Reshaping a nanobody interface on a bacterial glutamine amidotransferase

The starting design was a 114-residue nanobody that sat across several strands and adjoining loops of a bacterial glutamine amidotransferase, using all three CDRs and part of its framework. Nothing here was measured: the structures and the effects on binding are all predictions.

Target sequence: MLGICYGCQLLNVWRGGSLYQHLPDLEHVQLRHQRRQREESVPRHFVRIEPHSKLAQILGMEQTEVVSAHHQAIREPGKNLKVVACSPDSVVEAVEDPSLPFFIGVQWHPERDPDAPATRALFRAFVRACLEE

Starting nanobody: QVQLVESGGGLVQAGGSLRLSCAASGSISEFLLVGWYRQAPGKQRELVAAIFRGGSPNYADSVKGRFTLSRDNAKNTVYLQMNSLKPEDTAVYYCNVIHGGVYWGQGTQVTVSS

Backbone model:
């Protein structure tokens, strides 16, 4: 399974996790995670990825710049979900279930950055996981 | 599960120094992120300093040059050295860790008198 942005939040809640309802209300969130009114482009920021995670293996990297367009984020990860990426301001950016072959949620928008190496690696791995079922 | 215990807070005069400690129940070299956050009365919690695994510390602009984040892996302890303290630094200081989950300490009070 692959959850993107809102899909990442939904799979977390389904596993009994919780969400922050509005990131700009949280003082520890100092990066922009969504476009403000009148901005011409969506914000970008870096995420750090857990070195031994399935996500790190899929992407072949432990840090990448991502396109962000969300005002909610994971507060408490759900049952059997491991946090495997975060922003410098401590926002959860990815979770995975390490007990499953492919069960990953990413908070950013890889579909809005189709030429990024991380985007191509993620969708290639997802298609591969679908074909092996 | 990571347990976090902050200590080292207290009352200090402006221009003084304090060193905060955060003792962790796990190996701090394994944590994806370790950081310090603070919350002043009537204000929201804000980043003070944080470090990714294998990275360099990031500091809030308001504390750059005055505060230093450091680690002692042997003691599983993270430190915040706070120098040249100002009344604006008065807050509860929280340790934060990301390691599979998201963990916060109980907080330690820092009060800077003028």
């Amino acid at each position: 399974m692959l959850g993107i942005c809102y899909g990442c939040q939904l799979l977390n809640v389904w596993r009994g996790g919780s969400l922050y309802q509005h990131l700009p209300d949280l003082e520890h969130v100092q990066l922009r995670h969504q476009r403000r009114q009148r901005e011409e482009s969506v914000p970008r920021h870096f995420v750090r990825i857990e070195p031994h995670s399935k996500l790190a293996q899929i992407l072949g990297m432990e840090q990448t710049e991502v396109v962000s367009a969300h005002h909610q984020a994971i507060r408490e990860p759900g049952k059997n979900l491991k946090v495997v990426a975060c922003s410098p301001d401590s926002v959860v950016e990815a979770v995975e279930d390490p007990s499953l072959p492919f069960f990953i949620g990413v908070q950013w928008h890889p579909e809005r950055d189709p030429d990024a190496p991380a985007t191509r690696a993620l969708f290639r791995a997802f298609v591969r996981a679908c074909l092996e079922e | 599960q990571v347990q976090l215990v902050e200590s080292g807070g207290g009352l200090v005069q402006a221009g003084g120094s304090l060193r905060l400690s955060c003792a962790a129940s796990g190996s701090i070299s394994e944590f994806l992120l370790v950081g310090w956050y603070r919350q002043a009365p009537g204000k929201q919690r804000e980043l003070v300093a944080a470090i990714f695994r294998g990275g360099s510390p990031n500091y809030a602009d308001s504390v750059k040059g005055r505060f230093t984040l450091s680690r002692d892996n042997a003691k599983n302890t993270v430190y915040l050295q706070m120098n040249s303290l100002k009344p604006e630094d008065t807050a509860v200081y929280y340790c934060n860790v990301i390691h599979g989950g998201v963990y916060w300490g109980q907080g330690t009070q820092v009060t800077v008198s003028s």

Numbering is sequential along each chain and follows no antibody scheme. The binder's L32, L33, F52 and I98 gathered around target C86. On one side, binder R53 made a salt bridge with target E50, while the backbone of G100 in CDR3 hydrogen-bonded to that of target V83. Framework residues Y37 and Q44 to L47 lay along the target's D25 to Q30 stretch. Each variant was compared with the reference, meaning the best design so far.

The first variant combined L33S, N58Q and N96S. L33 had rested on target C86 and S90, N58 had grazed target P88, and N96 had hydrogen-bonded to S90. Checked in silico, it looked like a downgrade and was dropped. It could not be placed reliably on the target, so lost packing around C86 and S90 is only a plausible explanation.

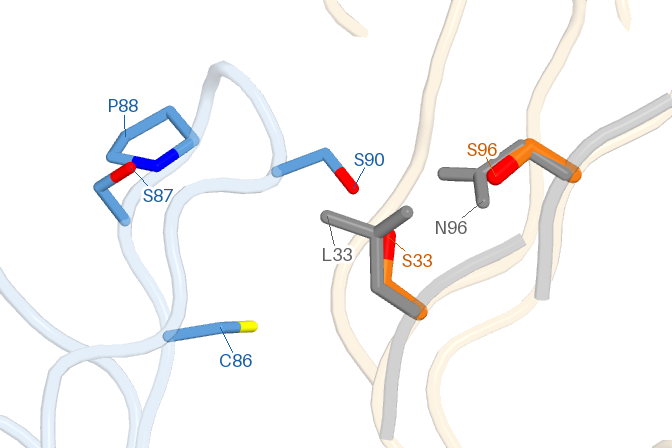
L33S and N96S laid onto the earlier design's pose near target C86 and S90, with old side chains gray, new ones orange and target residues blue. The close-ups each come from a single predicted structure, whose polar contacts are dashed; only those that persist from model to model count as bonds in the text.

Next came L32Y, L33N and F52L. All three original side chains had touched target C86, with L32 and F52 also leaning on target R48. The predicted effect on binding was strongly unfavorable, and the starting design remained the reference. No dependable pose emerged. Changing size or polarity at three points around one patch may have spoiled the fit.

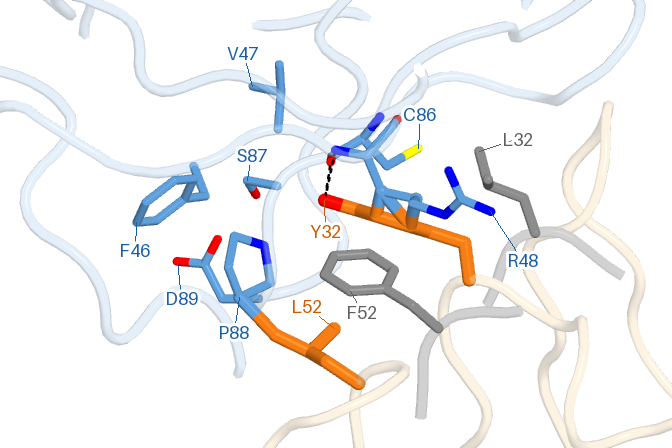
L32Y and F52L beside target R48, C86 and P88.

F52D was then tried alone. This CDR2 phenylalanine had covered target R48, C86, S87 and P88. With aspartate there, the complex was predicted to form far more readily, and the variant became the reference. D52 still lay against R48 and now made a salt bridge with it. Elsewhere, binder L33 reached target P88, L47 met target D89, and Y37 traded packing on target H28 for a hydrogen bond to the D89 backbone. Binder R53 lost its backbone hydrogen bond to R48. The target's arginine probably suited a carboxylate better than a ring, although the shifted framework contacts may also have helped.

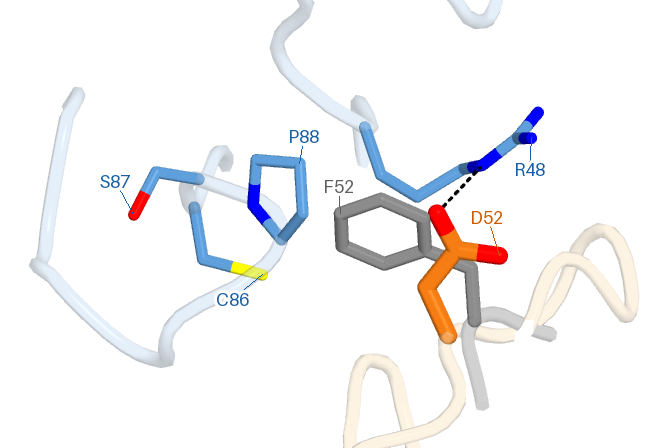
F52D with target R48, C86, S87 and P88.

The following variant paired L33M with G100S. L33 had been touching target C86, P88 and S90, and G100 had supplied the backbone hydrogen bond to target V83. Per the model, binding moved sharply downward, so neither mutation was kept. M33 held C86 and P88 but lost S90, while S100 only brushed V83 and its neighbors, without the hydrogen bond. Binder N58 also lost its packing on P88. Losing the backbone pairing may have loosened CDR3, but the methionine could share the blame.

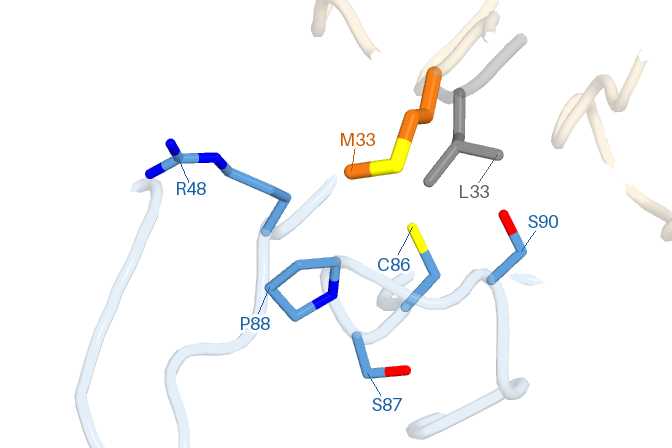
L33M near target C86, P88 and S90.

D52N exchanged the aspartate that paired with target R48 for its amide. In silico, this looked like a large downgrade, and D52 stayed. N52 still touched R48 but made no salt bridge. The interface drifted toward its original arrangement, with binder Y37 back on target H28, the R53 backbone again bonded to R48, and L33 off target P88. Since asparagine is nearly the same size as aspartate, the result points to charge as the useful property here.

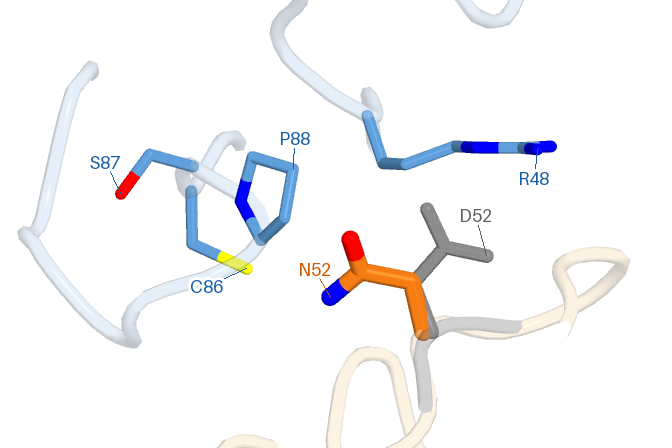
D52N beside target R48, C86 and P88.

E30D and G100Y were introduced together. E30 in CDR1 had no steady partner, and G100 had met target V83 through its backbone. The computed effect was favorable for binding, and both mutations entered the reference. Y100 preserved the V83 bond and spread over target E50, K82 and V84. Its side chain hydrogen-bonded to the backbone of target H52, and its own backbone to E50. Binder L32 gained target I49, while L33 and N58 lost their packing on target P88. D30 only skimmed E50, so the tyrosine, covering surface a glycine cannot reach, was the likelier contributor, though it was never tested alone.

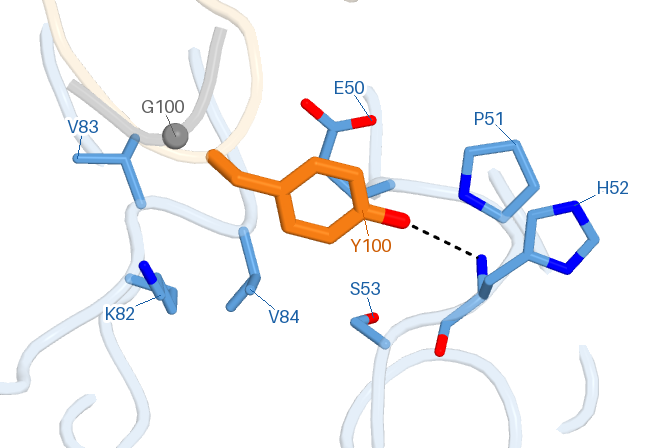
G100Y among target E50, H52, K82, V83 and V84.

The next pair was L33Y and D52L, replacing the leucine on target C86 and S90 and the aspartate on target R48. The complex was expected to form far less readily, and the reference stood. Y33 kept the leucine's partners, and L52 touched R48 and target P88 without a salt bridge. Binder R53 gained a salt bridge to target E50, while Y100 lost its hydrogen bonds to target E50 and H52. The result fits a need for negative charge at binder position 52, though the bulk of Y33 may have added to the cost.

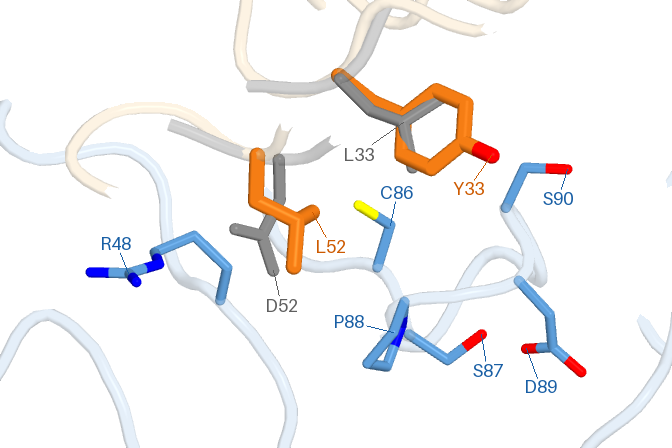
L33Y and D52L against target R48, C86, P88 and S90.

N58Y, G101R and V102R altered three residues with only glancing contacts. N58 had been near target Q30, P88 and D89, G101 near target V83, and V102 near target R75, P77, V83 and V92. Modelled binding moved upward, and all three were carried forward. Y58 now packed against Q30, P88 and D89. R101 made a salt bridge with target E76 and lay on P77, and R102 hydrogen-bonded to both the side chain and backbone of target S90. Binder I98 lost S90, and Y100 exchanged its earlier bonds to target E50 and H52 for a side-chain bond to E50. Longer side chains seem to have closed gaps at the rim, but their separate contributions are unknown.

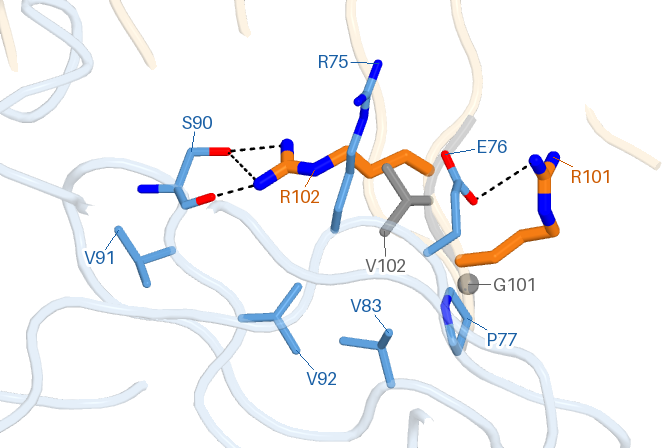
G101R and V102R with target E76, P77, V83 and S90.

Y58K and Y100R then put basic residues in place of two tyrosines. Y58 had covered target Q30, P88 and D89, and Y100 had engaged target E50, K82 and V83. The computational check showed a large downgrade, and both tyrosines stayed. The binder's position was uncertain. Nearby acidic groups did not guarantee a useful salt bridge, perhaps because flexible chains could not replace the rings' packing.

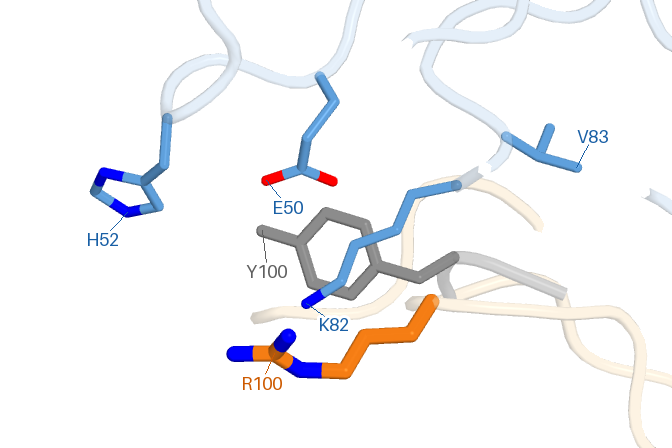
Y100R laid onto the earlier design's pose near target E50, K82 and V83.

Another variant joined L33S to Y100M, changing the leucine on target C86 and S90 and the tyrosine on target E50 and K82. Its predicted effect was very unfavorable, and it was set aside. There was no trustworthy pose to inspect. Serine offers little nonpolar surface, and methionine lacks tyrosine's ring and hydroxyl, so either could have mattered.

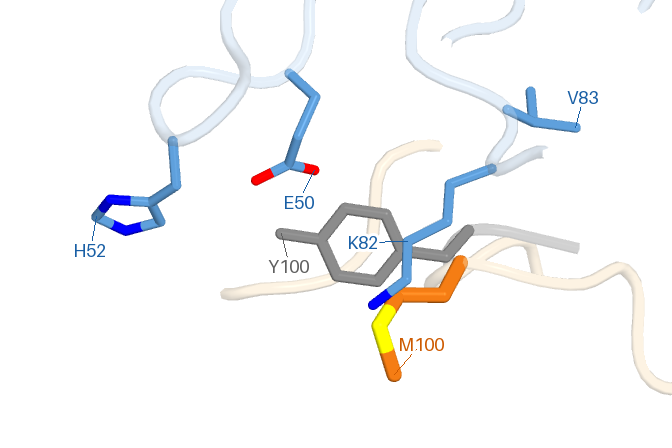
Y100M laid onto the earlier design's pose beside target E50, H52 and K82.

L32Y, L33V and R101I followed. L32 had nestled among target R48, E50, A85 and C86, L33 had shared C86, and R101 had paired with target E76. With these mutations, the complex was predicted to form much less readily, leaving the reference unchanged. The model settled on no clear arrangement. Isoleucine cannot make the E76 salt bridge, and reshaping both leucines may have disturbed the central packing.

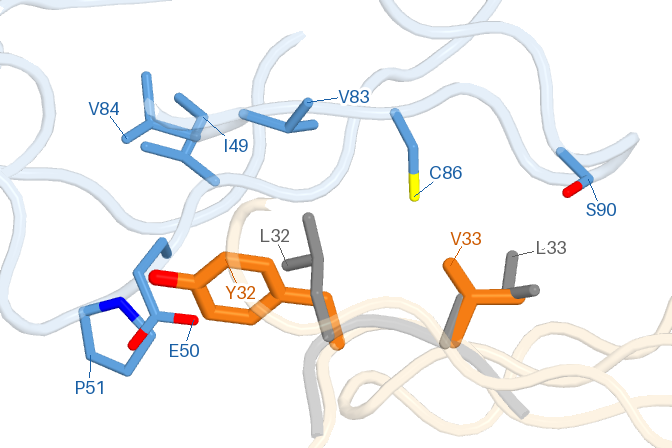
L32Y and L33V laid onto the earlier design's pose near target E50, C86 and S90.

I98L changed a single CDR3 residue that had sat on target V83 and C86. According to the model, binding fell steeply, so I98 was retained. With no reliable pose, the contacts cannot explain why. Leucine has the same composition but branches one carbon farther from the backbone, which suggests that exact shape or backbone preference mattered here.

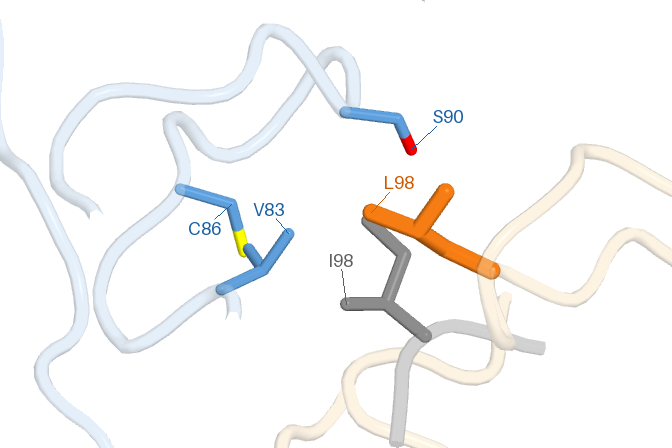
I98L with target V83, C86 and S90.

L33S, A50L and I98F came as a set. L33 and I98 had both contacted target C86, while A50 in CDR2 had just reached target P88. In silico, the set looked like a major downgrade and was discarded. Its placement was unresolved. Shrinking one central side chain while enlarging two others could have left both a gap and crowding.

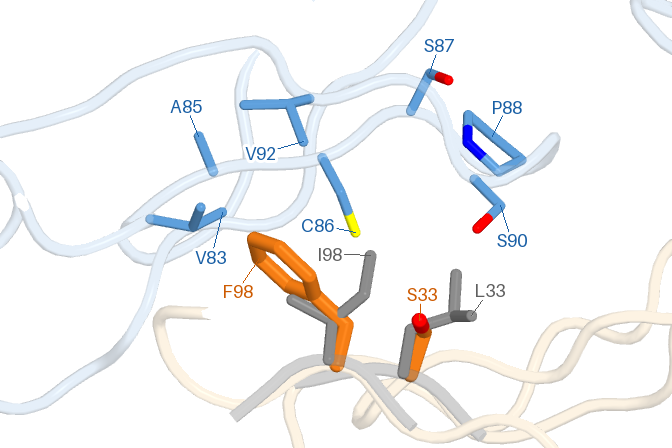
I98F and L33S laid onto the earlier design's pose around target V83, C86 and S90.

Y100F and R102T changed two CDR3 side chains that had hydrogen-bonded to target E50 and S90, respectively. The computed effect was strongly unfavorable for binding, and the reference held. No convincing pose was found. Phenylalanine lacks the hydroxyl, and threonine has much less reach than arginine, so the loss of either polar contact is a reasonable suspect.

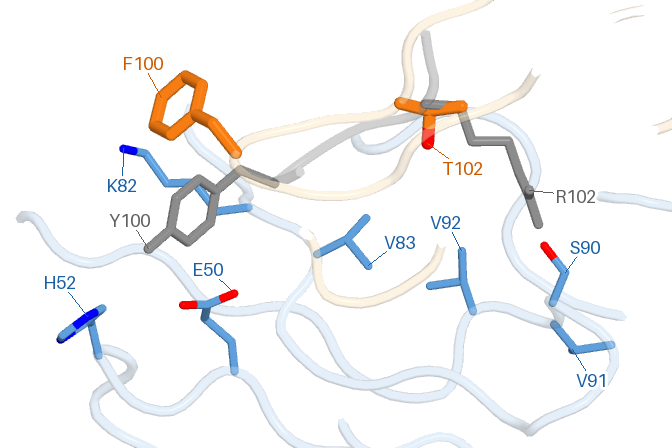
Y100F and R102T laid onto the earlier design's pose near target E50, K82 and S90.

L33F, Y100R and R101K replaced residues whose target partners had included C86, E50 and E76, respectively. The complex was expected to form far less readily, and none was adopted. The geometry was too uncertain to read. Lysine conserved the charge at binder position 101, but that did not offset whatever harm the set did, possibly through crowding at 33 or loss of the ring at 100.

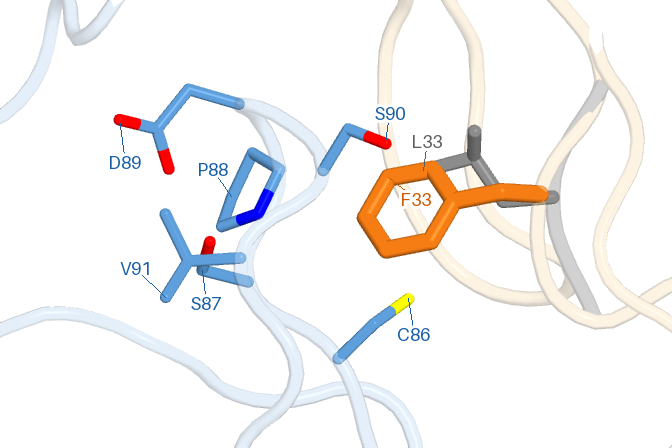
L33F laid onto the earlier design's pose beside target C86, P88 and S90.

L33R and G54D put charges where a leucine had rested on target C86 and S90 and a CDR2 glycine had grazed target R48. Per the model, binding dropped far below that of the reference, which was kept. Again the binder had no well-defined position. Arginine may have been costly to bury by C86, and aspartate may have strained a turn that relied on glycine.

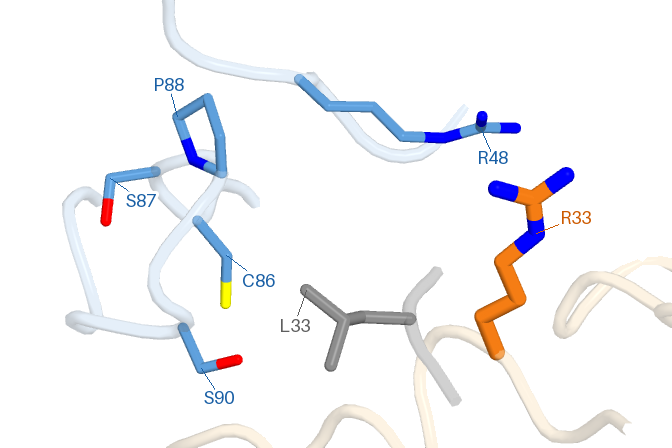
L33R near target R48, C86, P88 and S90.

The best design overall carried E30D, F52D, N58Y, G100Y, G101R and V102R. It was predicted to bind far better than the start, and its interface was modelled with confidence.

Final nanobody: QVQLVESGGGLVQAGGSLRLSCAASGSISDFLLVGWYRQAPGKQRELVAAIDRGGSPYYADSVKGRFTLSRDNAKNTVYLQMNSLKPEDTAVYYCNVIHYRRYWGQGTQVTVSS

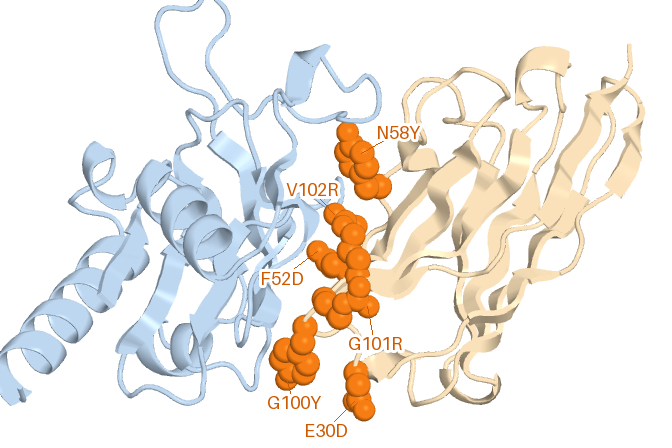
The whole final complex, with the target pale blue, the binder pale orange and side chains that differ from the start as orange spheres.

For this target, the predictions favor a closely fitted aliphatic center with polar contacts around it. Binder L32, L33 and I98 cover target C86 and its neighbors. The clearest preference is for a negative charge at binder position 52, facing target R48, where single mutations put aspartate well ahead of both phenylalanine and asparagine. At the rim, the favored design places Y100 over target E50 and K82 with its backbone bonded to target V83, Y58 on target P88 and D89, R101 against target E76, and R102 on target S90. Those rim choices rest on combined mutations, so each is less certain individually.

The predictions argue against neutralizing binder position 52 or treating leucine as interchangeable with I98. They also discourage replacing L32, L33 or Y100: every variant that did so fared worse, although always in the company of other mutations.